The binder covered a largely helical surface of a DUF222 domain-containing protein from Actinomycetota, where leucines, methionines and a tryptophan lay among charged side chains. It was a 73-residue minibinder that met this surface with two helices.

Target sequence: MEAPQHMRALERANLVRLARAELKRAIARGDMEASEVVADCPWETESMTISELLTSQRRWGRTRARKFLMPLSLNENKQLGTLTSRQRRLLATELATRSTSRETLAV

Starting binder sequence: SPREARRLAYKQRKLLSLREVFTRHLRQKQGELAAGGDPVLLRIQISAAKELIQMVDERLAATATAMAEEAAQ

Folding the sequences together gives this model.
């Protein structure tokens, strides 16, 4: 492999990292929903783990993410790009449901 | 369907935000080249950013087509 192709691959990985960082900030600000990211699975998120996505949400730590995933039988280290269609729909639906339920209880 | 229209608008907004991130990065590298930075490295970095912007633009075009088809229902 020629050196320019190796350098190009490294820069592509860097650009993916930049895109992922912006996505995490958007989720933390409330500008994007984690459920929509799961449903759409944009290319920059294919290598993100479920844990990485869940903990991008405000007030979500690793413990909360693990408890959320336990009844779904989803491994926290599974990458978003490897989810089957069924797993993707399940995760996205449960995230949307939990968000709605929390807002209701906060009244 | 209203749900599909919302999904497509959300996808478009995300792609535009991503395009802005990559464009800002591209402009930074172009400025470094103009200021006398390492041309071998910087030209590779500029080429990589342009490739990803092109990919985003292709997805924006596909999303716009899908939005037009949804609005025609």
């Amino acid at each position: 492999m020629e050196a320019p192709q190796h350098m190009r691959a490294l820069e592509r990985a860097n650009l993916v990292r930049l895109a992922r960082a912006e996505l995490k900030r958007a989720i933390a600000r409330g500008d994007m929903e984690a459920s929509e990211v799961v449903a759409d699975c944009p290319w920059e998120t294919e290598s993100m783990t479920i844990s990485e996505l869940l903990t991008s949400q405000r007030r979500w730590g690793r413990t909360r993410a693990r408890k959320f995933l336990m009844p779904l039988s989803l491994n926290e280290n599974k990458q978003l790009g490897t989810l089957t269609s069924r797993q993707r729909r399940l995760l996205a639906t449960e995230l949307a449901t939990r968000s709605t339920s929390r807002e209701t209880l906060a009244v | 369907s209203p749900r599909e229209a919302r999904r497509l608008a959300y996808k478009q907004r995300k792609l535009l935000s991503l395009r802005e991130v990559f464009t800002r990065h591209l402009r930074q590298k172009q400025g470094e080249l103009a200021a006398g930075g390492d041309p071998v490295l910087l030209r590779i970095q500029i080429s990589a950013a342009k490739e990803l912007i092109q990919m985003v633009d292709e997805r924006l075009a596909a999303t716009a087509t899908a939005m037009a088809e949804e609005a025609a229902q």

All structures and binding effects described here were computed, and only experiments could confirm them. Each round made one mutation in the incumbent, the best design up to that point.

## Round 1: Arg13

With arginine 13 changed to methionine, the binder was predicted to track the incumbent closely. Neither side chain made lasting contact with the target from this first-helix position, and arginine stayed.

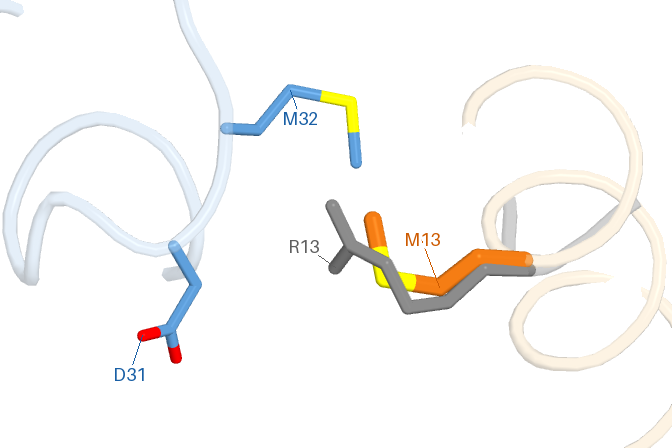
Arginine 13 to methionine near target Asp31 and Met32, with the old side chain gray, the new one orange and target residues blue. In every panel, a dashed line is a polar contact in that particular model; the text follows the consensus of the predictions, so the two can differ.

## Round 2: Ser17

Serine 17 to asparagine appeared to have no effect on predicted binding. On the first helix, serine had only grazed target Glu22, whereas asparagine rested against it. Elsewhere, binder Leu52 lost contact with target Arg12. The mutation was not kept.

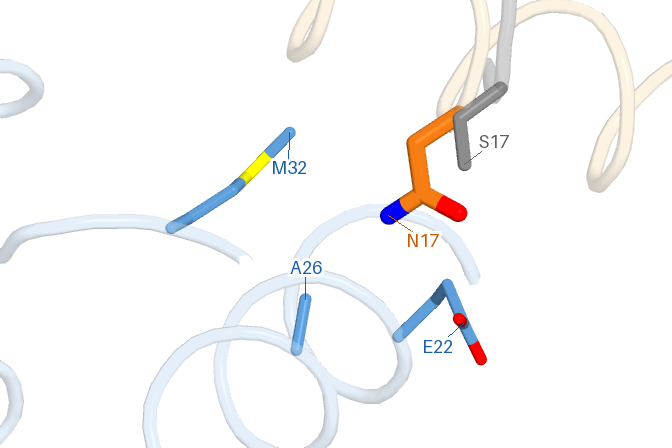
Serine 17 to asparagine, with target Glu22, Ala26 and Met32.

## Round 3: Ile44

Next came isoleucine 44 to glutamine, which lowered the computed affinity. Isoleucine, on the second helix, had lain against target Pro4, Met7 and Arg8, and glutamine lost the Arg8 contact. A branched hydrocarbon probably suited the nonpolar parts of these residues better than an amide did. Isoleucine remained.

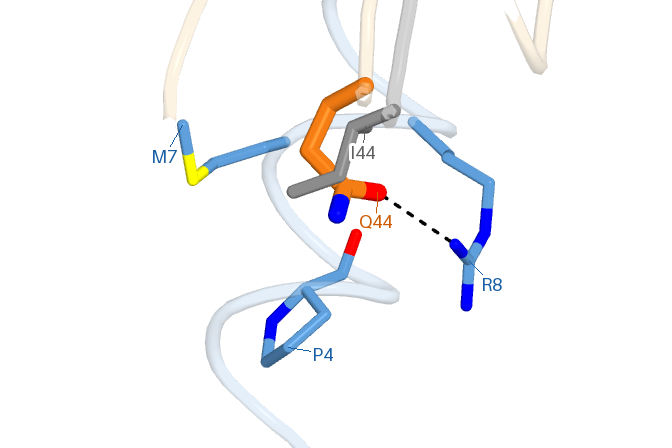
Isoleucine 44 to glutamine, with target Pro4, Met7 and Arg8.

## Round 4: Tyr10

Following the mutation of tyrosine 10 to glycine, predicted binding was greatly enhanced. The first-helix tyrosine had packed against target Met32 and Glu36, while glycine merely brushed target Asp31 and Met32. Binder Arg7 now reached target Glu36, and binder Arg13 formed a salt bridge with target Asp31, although binder Leu18 left target Trp43.

Glycine usually destabilizes a helix and has no side chain to pack, so the benefit was probably indirect: removing the ring may have let its neighbors settle against the target. Gly10 was carried forward.

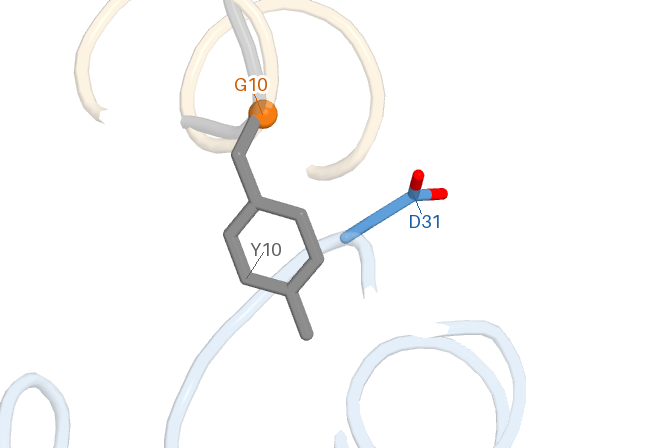
Tyrosine 10 to glycine near target Asp31, with the old binder laid onto the new pose.

## Round 5: Lys11

Per the model, lysine 11 to tyrosine probably left recognition of the target intact. Lysine had skimmed target Asp31 and Met32 from the first helix. The ring made firmer contact with that methionine, to no evident advantage, and lysine stayed.

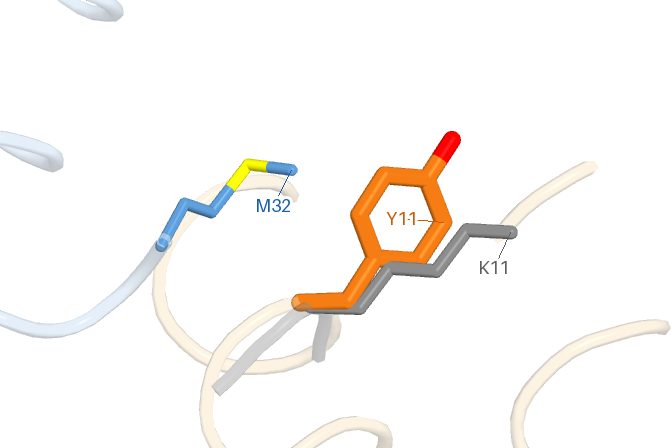
Lysine 11 to tyrosine, beside target Met32.

## Round 6: Glu51

With glutamate 51 changed to tyrosine, the binder was predicted to fall far short of the incumbent. A salt bridge from the second helix to target Arg8 gave way to packing against target Arg12, and binder Arg7 lost touch with target Glu36. A neutral ring was probably a poor substitute for a negative charge beside these arginines. Glutamate was retained.

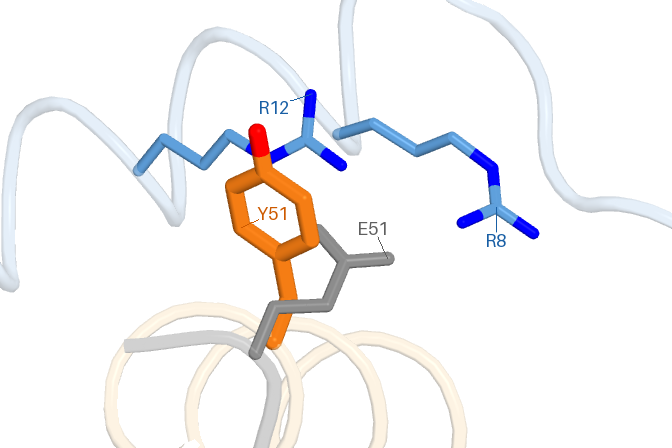
Glutamate 51 to tyrosine, with target Arg8 and Arg12.

## Round 7: His25

Histidine 25 to tyrosine appeared to impair modelled binding. From the first helix, either ring hydrogen-bonded to target Glu11 and lay against target Leu15 and Leu18, so the local contacts did not explain the decline. Binder Phe22 did separate from target Ala19, perhaps because the larger ring shifted the nearby packing. Histidine stayed.

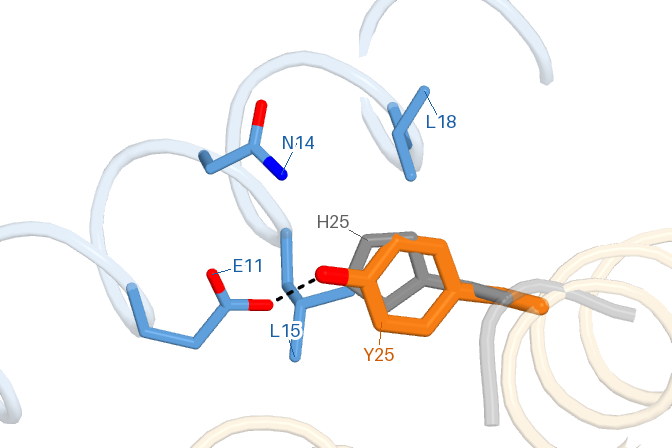
Histidine 25 to tyrosine, with target Glu11, Asn14, Leu15 and Leu18.

## Round 8: Leu18

In the case of leucine 18 to methionine, the computed affinity was lowered. Methionine preserved this first-helix position's contact with target Ala19 but exchanged target Glu22 for Glu44, while binder Val21 gained contact with target Leu18. The compact leucine may have fitted better than a longer, more flexible chain, and it was retained.

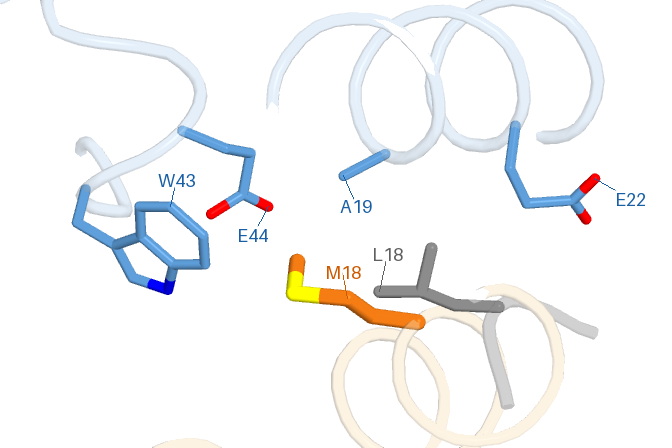
Leucine 18 to methionine, with target Ala19, Glu22, Trp43 and Glu44.

## Round 9: Leu52

After leucine 52 was changed to phenylalanine, predicted binding was enhanced. Leucine had touched target Leu15 and Trp43 from the second helix, and the ring extended that footprint to target Arg12 and Val16, plausibly filling a mostly hydrophobic patch more completely.

Salt bridges also formed from binder Lys11 to target Asp40 and from binder Glu51 to target Arg12. Binder Arg59 met target Trp43, while binder Phe22 lost target Ala19. Phe52 joined Gly10 in the incumbent.

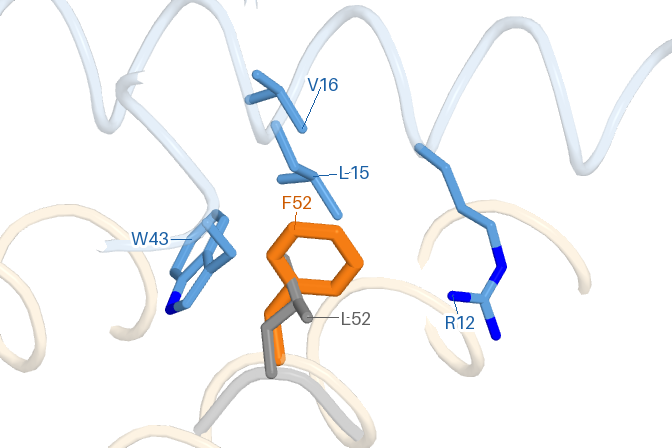
Leucine 52 to phenylalanine, with target Arg12, Leu15, Val16 and Trp43.

## Round 10: His25

According to the model, histidine 25 to tyrosine, now made alongside Phe52, probably left recognition intact. Tyrosine kept the hydrogen bond to target Glu11 and the contacts with target Leu15 and Leu18, and also leaned on that glutamate. The contact between binder Phe22 and target Ala19 was already absent, which might explain why the earlier penalty did not recur. Histidine again stayed.

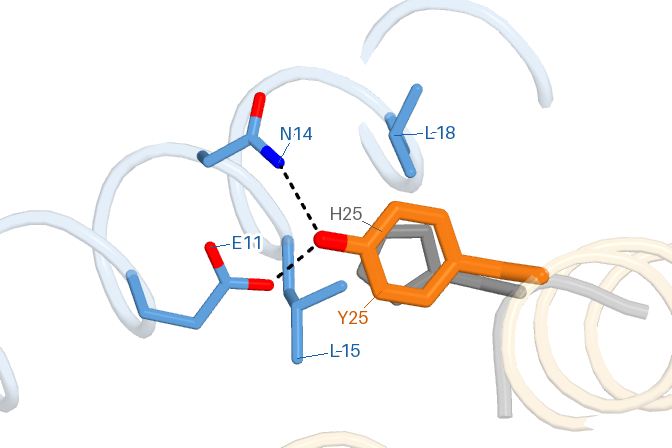
Histidine 25 to tyrosine, with target Glu11, Asn14, Leu15 and Leu18.

## Round 11: Lys14

With lysine 14 changed to tyrosine, the binder was expected to outbind the incumbent. The first-helix lysine had lain along target Leu23, Ala26 and Met32 and formed a salt bridge with target Glu44. Tyrosine kept that packing, added target Glu22 and replaced the salt bridge with a hydrogen bond. Its ring probably suited the nonpolar surface, while its hydroxyl still gave the carboxylate a partner.

Elsewhere, binder Arg3 paired with target Glu103, and binder Ser17 hydrogen-bonded to target Arg29. Binder Lys11 traded its bridge to target Asp40 for contact with target Met32, and binder Arg59 left target Trp43. Tyr14 was carried forward.

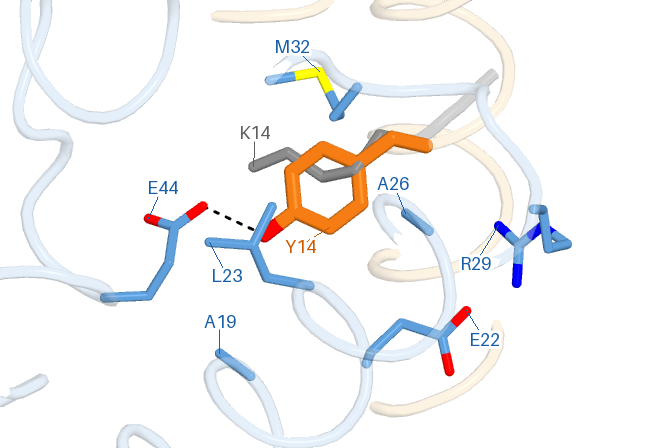
Lysine 14 to tyrosine, with target residues including Glu22, Leu23, Ala26, Met32 and Glu44.

## Round 12: Gln45

Glutamine 45 to methionine appeared to make no difference to computed binding. This second-helix position still rested against target Glu11 but no longer hydrogen-bonded to it, suggesting that the bond contributed little. Glutamine remained.

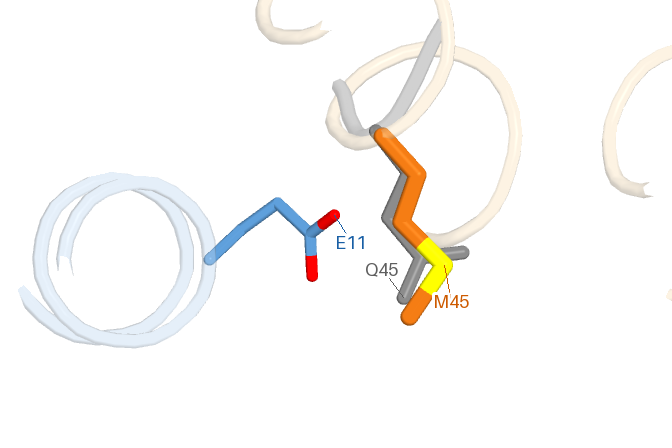
Glutamine 45 to methionine, beside target Glu11.

## Round 13: Gln45

For glutamine 45 to valine, predicted affinity was neither raised nor lowered. Valine likewise touched target Glu11 without the hydrogen bond, and binder His25 lost contact with target Leu18. The position seemed tolerant of different shapes, and the incumbent stood.

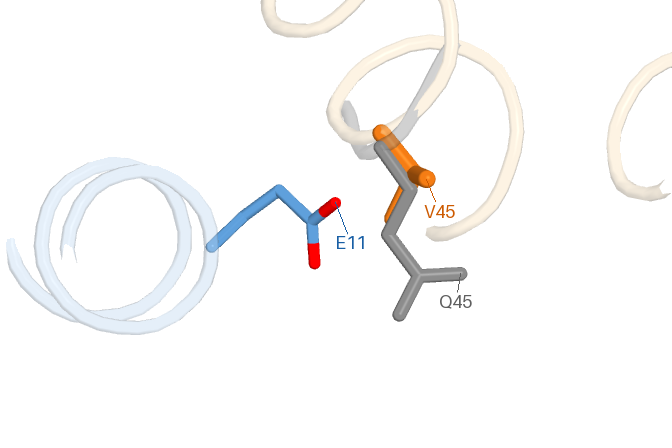
Glutamine 45 to valine, beside target Glu11.

## Round 14: Ala48

Following the mutation of alanine 48 to glutamate, modelled binding was unaltered. Alanine had scarcely reached target Glu11 and Leu15 from the second helix. Glutamate packed against target Arg8 and Glu11 and formed a salt bridge with target Arg12. The cost of shedding water, or of approaching another acid, may have cancelled the gain. Alanine stayed.

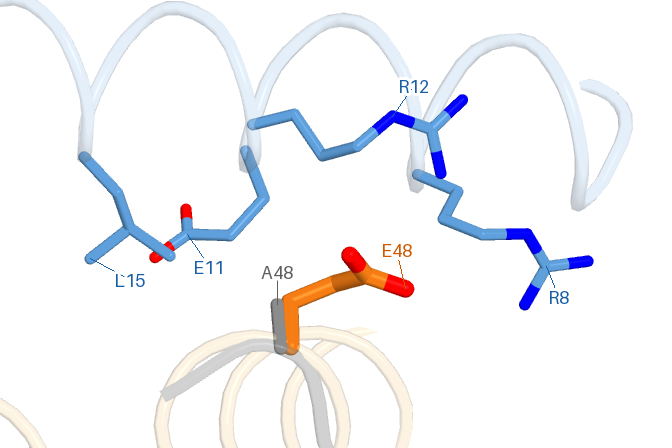
Alanine 48 to glutamate, with target Arg8, Glu11, Arg12 and Leu15.

## Round 15: Ser17

Per the model, serine 17 to glutamine probably preserved recognition. Glutamine remained against target Glu22 but lacked serine's hydrogen bonds to target Glu22 and Arg29. Such bonds compete with water and may have been worth little here. The mutation was not adopted.

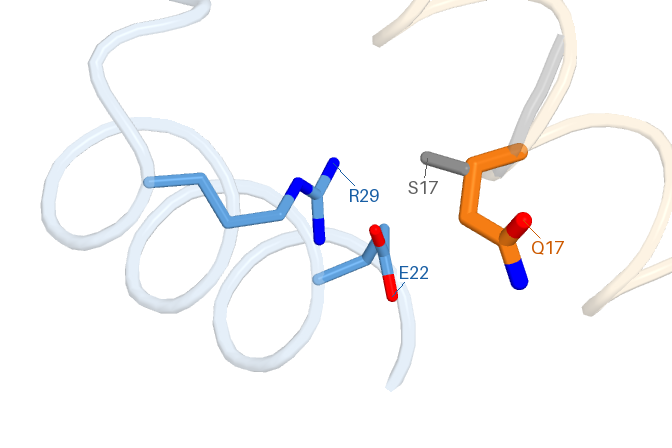
Serine 17 to glutamine, with target Glu22 and Arg29.

## Round 16: Arg7

With arginine 7 changed to proline, the binder was predicted to stay level with the incumbent. Its contact with target Glu36 became marginal, and binder Arg3 lost its salt bridge to target Glu103. Proline often disrupts helices, and the contacts did not explain why it was tolerated early in the first one. Arginine remained.

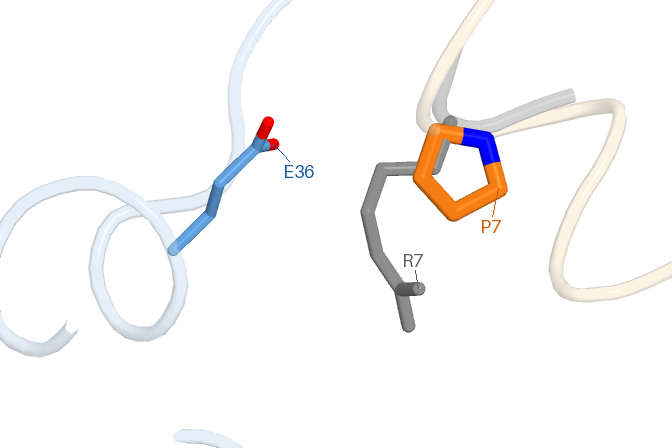
Arginine 7 to proline, beside target Glu36.

## What the target favored

The best design overall combined tyrosine 10 to glycine, leucine 52 to phenylalanine and lysine 14 to tyrosine. It was predicted to bind far better than the starting binder, with a confidently modelled interface.

Final binder sequence: SPREARRLAGKQRYLLSLREVFTRHLRQKQGELAAGGDPVLLRIQISAAKEFIQMVDERLAATATAMAEEAAQ

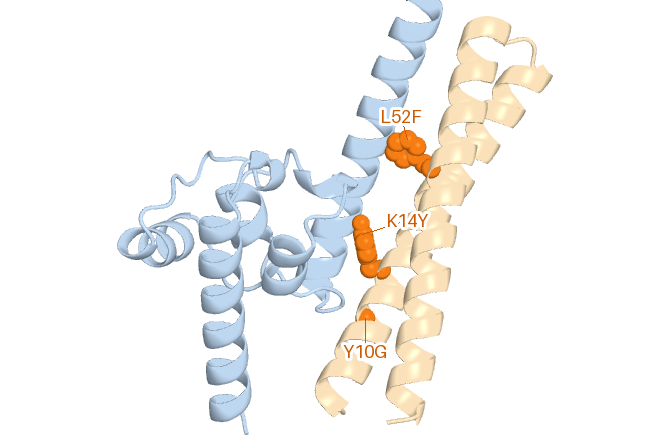
The final complex, with the target pale blue, the binder pale orange and side chains that differ from the start as orange spheres.

The predictions favored aromatic residues at two binder positions: phenylalanine at 52, against target Leu15, Val16 and Trp43, and tyrosine at 14, spanning target Leu23, Ala26 and Met32 with a hydrogen bond to target Glu44. They also favored glycine over a bulky ring at 10, leucine at 18, isoleucine at 44, and an acid at 51 facing target Arg8 and Arg12. Binder Phe22 and Met55 added packing around target Trp43, although neither was varied.

Binder positions 7, 11, 13, 17, 45 and 48 tolerated the substitutions tried without gaining from them, though 13 was tested only before its salt bridge formed. The predictions argued against tyrosine at 10 or 51, glutamine at 44 and methionine at 18, and at 25 tyrosine at best matched histidine.